# Redesigning a minibinder against a Nocardia recombinase

The target was a resolvase/invertase-type recombinase catalytic domain-containing protein from Nocardia.

Target sequence: MTLPPLCYGYLRLDLVDEDTVEAYDAALARIAFAEYQHQLAGVFHESSPQSCQLPPELVRLVAECVRAEAHMVLTIAGHLSGMGVARICVLDYIARQGRAHVVEVADAR

Starting binder: SRIDFSRYSFEELLELFVELHREKFEVQDRDPERARELRELQADLFSYLMRRYGKSERFRDLFF

Every structure and binding outcome here was predicted by computation, and none was measured.

## Round 1: F17M

F17M was a predicted loss against the starting design, which remained the current lead. In the binder's first helix, Phe17 had rested against the target's Ala86, Ile88 and Cys89. With methionine there, the binder could not be placed reliably, so its new contacts were unknown. A flexible chain may cover this nonpolar patch less well than a flat ring.

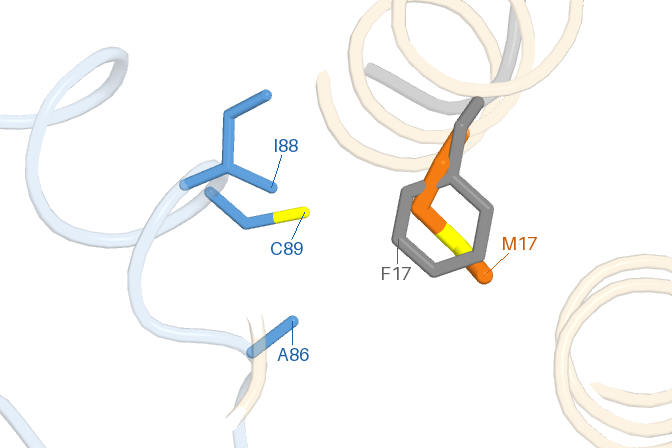
F17M beside target Ala86, Ile88 and Cys89, with the old side chain in gray, the new one in orange and the target's residues in blue. These views use one predicted model apiece and draw its polar contacts as dashes; the discussion ignores those that don't recur across predictions.

## Round 2: L62W+F64E

L62W+F64E was expected to give a weaker binder. Leu62, in the binder's third helix, had lain against target Ile88 and shared a backbone hydrogen bond with it, while the backbone of the binder's terminal Phe64 had bonded to target Ser81. No dependable complex emerged for the variant. Either the bulk at 62 or the charge at 64 could have disturbed this segment.

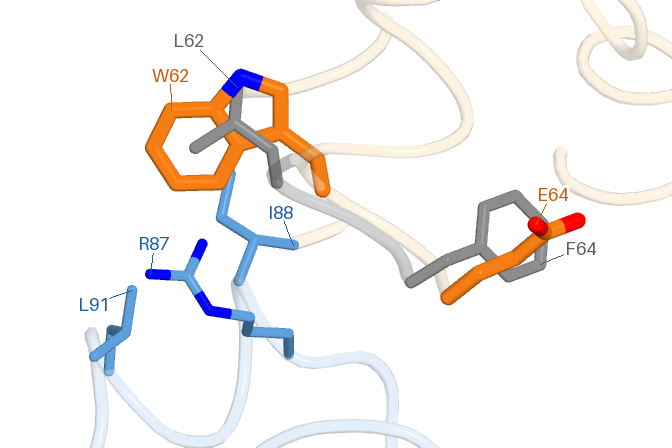
L62W+F64E with target Arg87, Ile88 and Leu91.

## Round 3: L62Y+F63W

A large predicted loss followed from L62Y+F63W. Binder Leu62 and Phe63 had both touched target Ile88, and Phe63 also reached target Ala86. The variant's position on the target was uncertain. Enlarging adjacent side chains may have overcrowded a close fit, though neither change could be blamed individually.

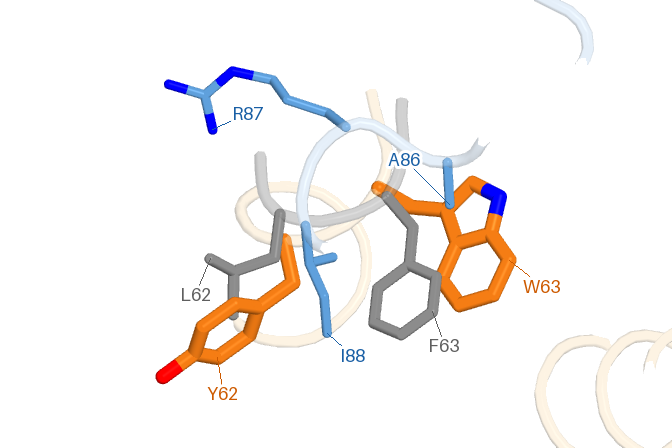
L62Y+F63W near target Ala86, Arg87 and Ile88.

## Round 4: F17Y

F17Y brought a predicted gain, and the variant became the current lead. Binder Tyr17 met the same target residues as phenylalanine had: Ala86, Ile88 and Cys89. Tyrosine preserved the aromatic face that methionine had lacked, but the contacts did not reveal why adding a hydroxyl helped.

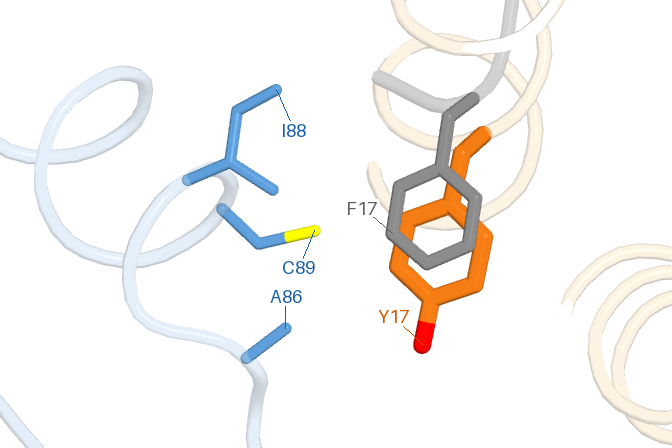
F17Y alongside target Ala86, Ile88 and Cys89.

## Round 5: R22D+F63I

With R22D+F63I, the design was expected to be a much weaker binder. Arg22, in the binder's first helix, had formed a salt bridge with target Asp92 and leaned on target Arg96 despite their like charges. Binder Phe63 had covered target Ala86 and Ile88.

The modelled arrangement was too uncertain to read. Aspartate could plausibly repel target Asp92, and isoleucine offers less surface than phenylalanine, so either change may have contributed.

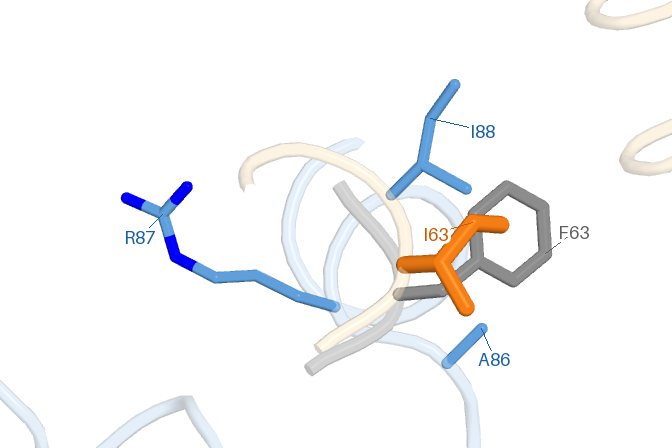
The F63I change with target Ala86, Arg87 and Ile88.

## Round 6: Y17I+V18K

Y17I+V18K came out as a predicted loss. Binder Ile17 kept tyrosine's contact with target Cys89 but no longer reached Ala86 or Ile88. Next door, binder Lys18 touched target Ile88 and Asp92, as valine had.

New hydrogen bonds ran from binder Lys24 to the backbone of target Cys52, and between the backbones of binder Phe63 and target Arg87. They apparently did not offset the missing ring, a charge placed beside nonpolar Ile88, or both.

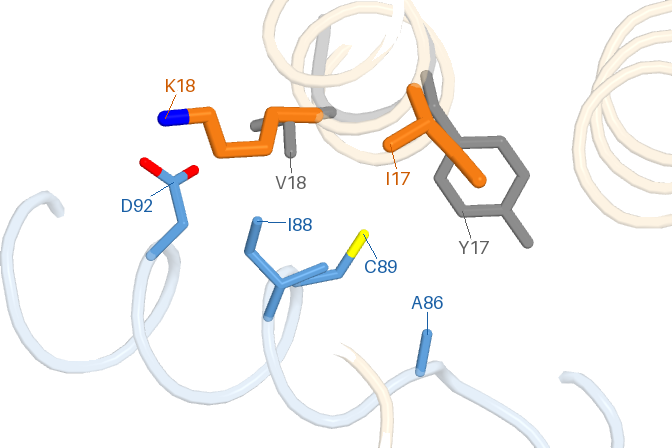
Y17I+V18K with target Ala86, Ile88, Cys89 and Asp92.

## Round 7: Y17H

The Y17H variant was expected to be a weaker binder. Where binder Tyr17 had sat against target Ala86, Ile88 and Cys89, histidine only grazed them. This suggested that aromaticity alone was insufficient, and that the patch preferred a larger, less polar ring.

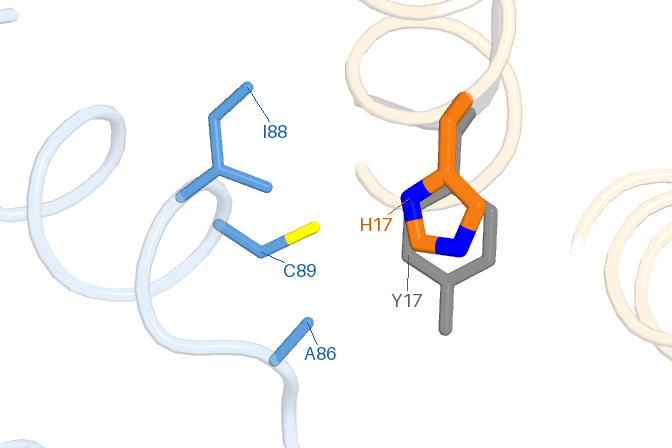
Y17H next to target Ala86, Ile88 and Cys89.

## Round 8: D61W+L62Q

D61W+L62Q produced a predicted loss. In the current lead, Asp61 of the binder's third helix formed a salt bridge with target Arg87, whereas tryptophan lay against that arginine. Binder Gln62 retained leucine's backbone hydrogen bonds with target Arg87 and Ile88, still touched Ile88, and added a hydrogen bond to Arg87.

Farther away, binder Tyr17 lost target Ala86 and Ile88, and binder Phe25 lost target Leu54. The pair may have shifted how the first helix sat, but the effects of the two changes could not be separated.

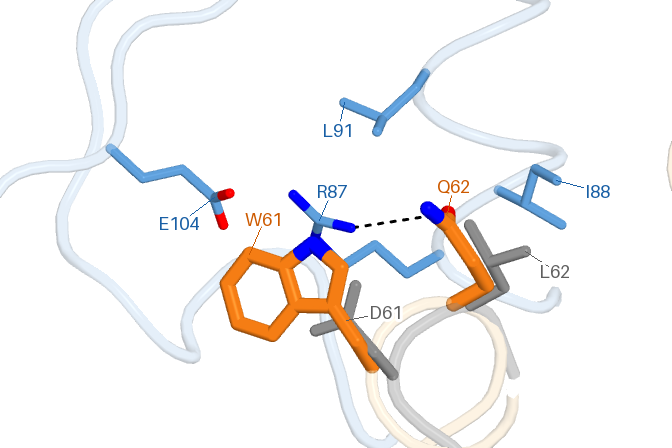
D61W+L62Q with target Arg87, Ile88, Leu91 and Glu104.

## Round 9: H21F+R39Q

H21F+R39Q was expected to make a stronger binder, and both changes joined Tyr17 in the current lead. Phe21, in the binder's first helix, contacted target Leu54, Val85 and Cys89, just as histidine had. In the binder's second helix, Arg39 had lacked a lasting partner, and Gln39 merely brushed target Cys52.

A more hydrophobic ring among nonpolar neighbours seemed the likelier explanation, although neither change was tried alone.

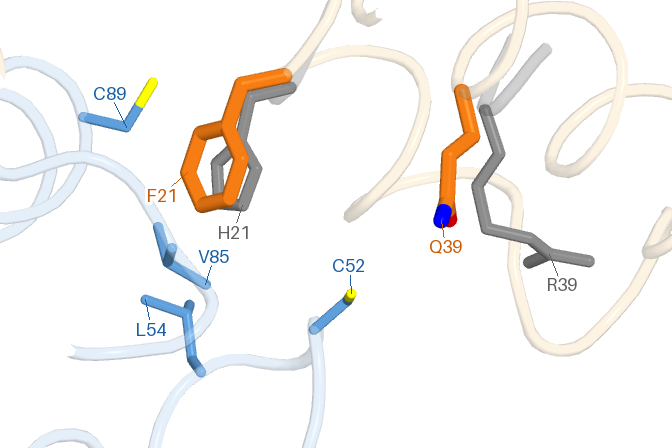
H21F+R39Q with target Cys52, Leu54, Val85 and Cys89.

## Round 10: F25K+D61W

F25K+D61W gave a predicted gain, and both changes were carried forward. In the binder's first helix, Phe25 had touched target Leu54 and Tyr93, while Lys25 kept only Leu54. Binder Trp61 preserved the backbone hydrogen bond that Asp61 had made to target Arg87, and also settled against Arg87 and Leu91. Binder Tyr17 slipped off target Ala86.

An indole can lie along an arginine while covering a nearby leucine, which may have outweighed the lost contacts. In round 8, with a different partner change and background, Trp61 had not reached Leu91.

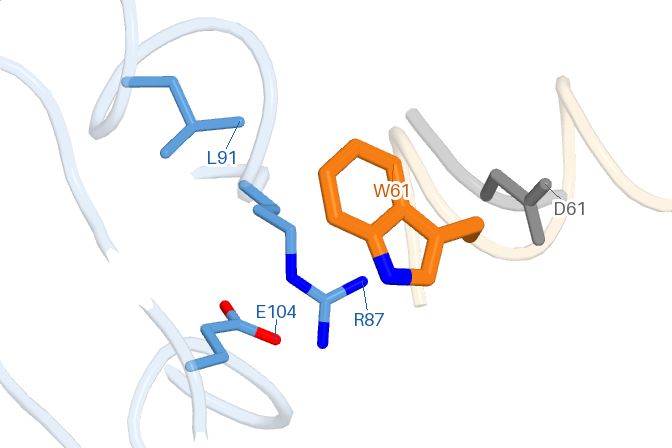
The D61W change beside target Arg87, Leu91 and Glu104.

## Round 11: K24F+W61D

The result for K24F+W61D was a predicted loss. Position 24, in the binder's first helix, had no consistent contact with the target as either lysine or phenylalanine. Binder Asp61 kept the backbone hydrogen bond to target Arg87 but gave up tryptophan's packing against Arg87 and Leu91, while binder Tyr17 regained target Ala86. Removing the indole was the likelier cause, though an effect of Phe24 remained possible.

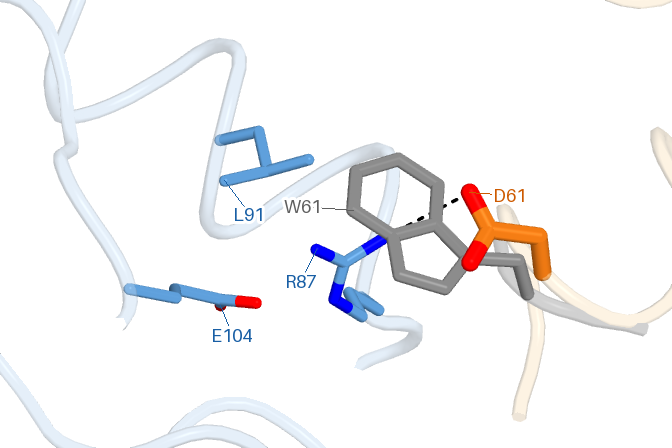
The W61D change near target Arg87, Leu91 and Glu104.

## Round 12: R60N

R60N left predicted binding essentially unchanged and was not kept. Neither arginine nor asparagine at this site in the binder's third helix engaged the target persistently, which probably explained the indifference.

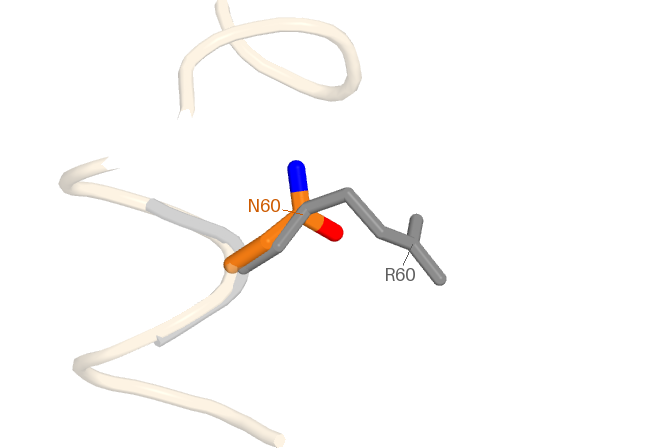
R60N, with no target residue near enough to be drawn.

## Round 13: Q28I

Q28I was expected to bind about as well as the current lead, which stayed in place. Gln28, in the binder's first helix, had only skimmed target Gln53, and isoleucine found no regular partner. That glancing contact seemed to be worth little.

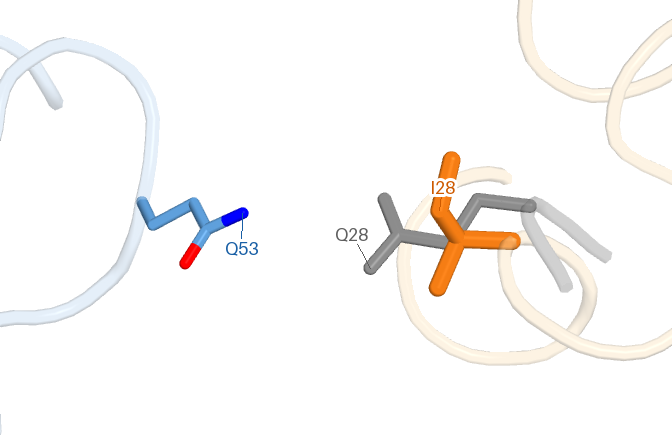
Q28I near target Gln53.

## Round 14: R22P

R22P caused a large predicted loss. Binder Pro22 kept neither arginine's salt bridge to target Asp92 nor its contact with target Arg96. Proline also lacks the backbone NH that a helix uses for hydrogen bonding, so the damage could have reflected a distorted first helix as well as the missing charge pair.

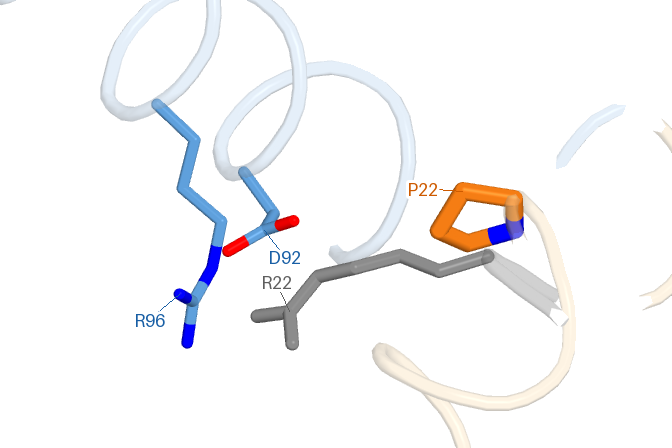
R22P opposite target Asp92 and Arg96.

## Round 15: W61E

A weaker binder was expected from W61E. Binder Glu61 made only faint contact with target Arg87, losing tryptophan's backbone hydrogen bond to it and the packing against Arg87 and Leu91. This single change supported a role for Trp61 itself: a broad ring appeared to suit the site better than a complementary charge.

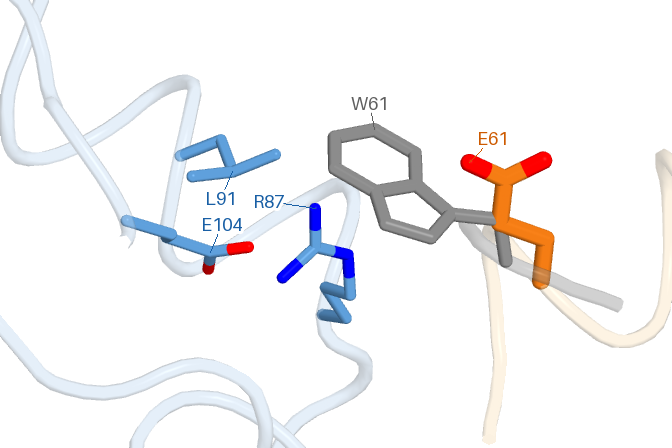
W61E with target Arg87, Leu91 and Glu104.

## Round 16: F63I+F64Y

F63I+F64Y led to a large predicted loss. Binder Ile63 still touched target Ala86 and gained a backbone hydrogen bond with Arg87, but lost phenylalanine's contact with Ile88. Binder Tyr64 maintained the backbone hydrogen bond to target Ser81.

Nearby, binder Trp61 left target Leu91 and binder Leu62 lost its backbone bond with target Arg87, although binder Tyr17 recovered target Ala86. The branched isoleucine may have rearranged this end of the binder. That would fit round 5, but F63I was never tested alone.

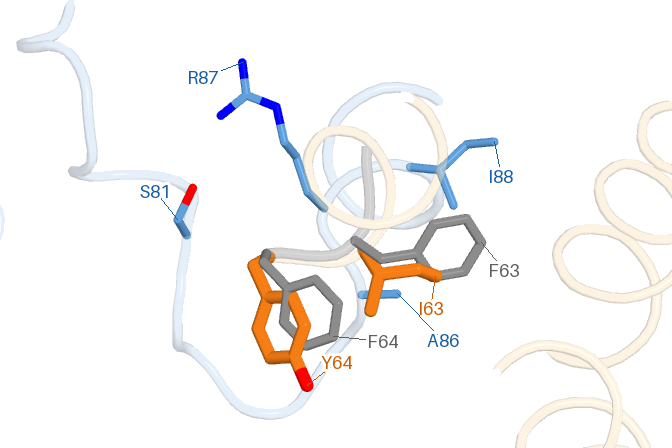
F63I+F64Y with target Ser81, Ala86, Arg87 and Ile88.

## Round 17: F21I

The F21I variant was expected to be a far weaker binder. Binder Phe21 had spanned target Leu54, Val85 and Cys89, whereas isoleucine reached only Cys89. Binder Tyr17 also parted from target Ile88. Since histidine had spanned the same patch, a ring's shape and reach probably mattered here, beyond hydrophobicity alone.

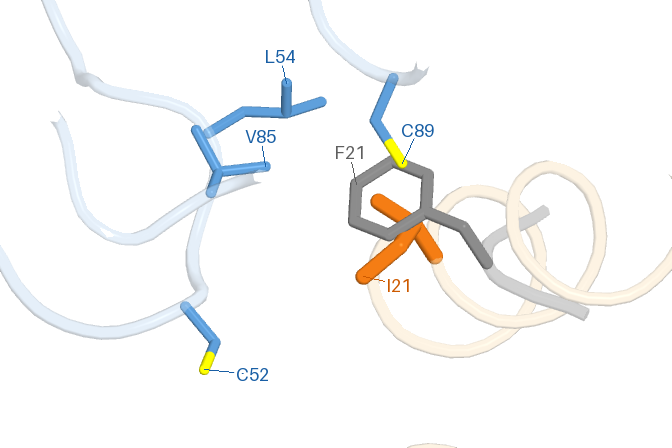
F21I among target Cys52, Leu54, Val85 and Cys89.

## The design with F17Y+H21F+F25K+R39Q+D61W

The best design overall was the one from round 10, which combined its changes with those of rounds 4 and 9. It was expected to be a much stronger binder than the starting design, and its interface was modelled with confidence.

Final binder: SRIDFSRYSFEELLELYVELFREKKEVQDRDPERARELQELQADLFSYLMRRYGKSERFRWLFF

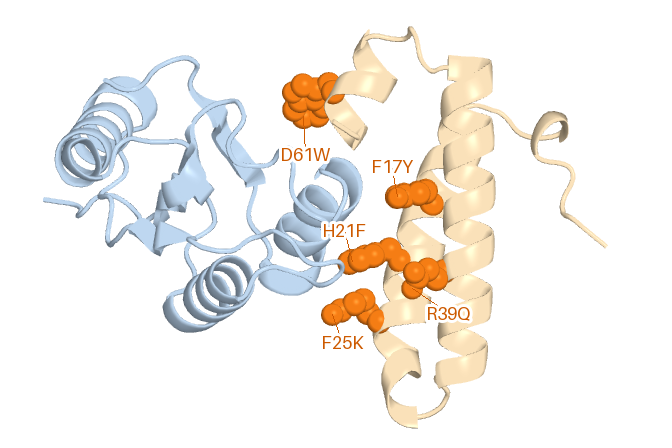
The whole final complex, with the target in pale blue, the binder in pale orange and the side chains that differ from the start as orange spheres.

## What this target wants from a binder

The predictions favored aromatic coverage of the target's nonpolar surface around Ile88 and Cys89. On the binder's first helix, that meant tyrosine at 17, with phenylalanine next best, and phenylalanine at 21, reaching target Leu54 and Val85. Binder Leu14 and Val18 added nonpolar contact with target Ile88, and binder Arg22 supplied a positive partner for target Asp92.

On the third helix, they favored tryptophan at 61 against target Arg87 and Leu91, followed by the original Leu62 and Phe63 around target Ile88. Backbone hydrogen bonds tied binder positions 61, 62 and 64 to the target. Evidence for the side chains at 62 to 64 came only from paired changes, and binder Lys25 and Gln39 were likewise never shown to help on their own.

The predictions argued against replacing the rings at 17 and 21 with smaller or aliphatic side chains, putting proline or probably aspartate at 22, and trading Trp61 for an acid. Every variant that altered Leu62 or Phe63 was also a predicted loss, while the changes tried at the peripheral binder positions 28 and 60 made little difference.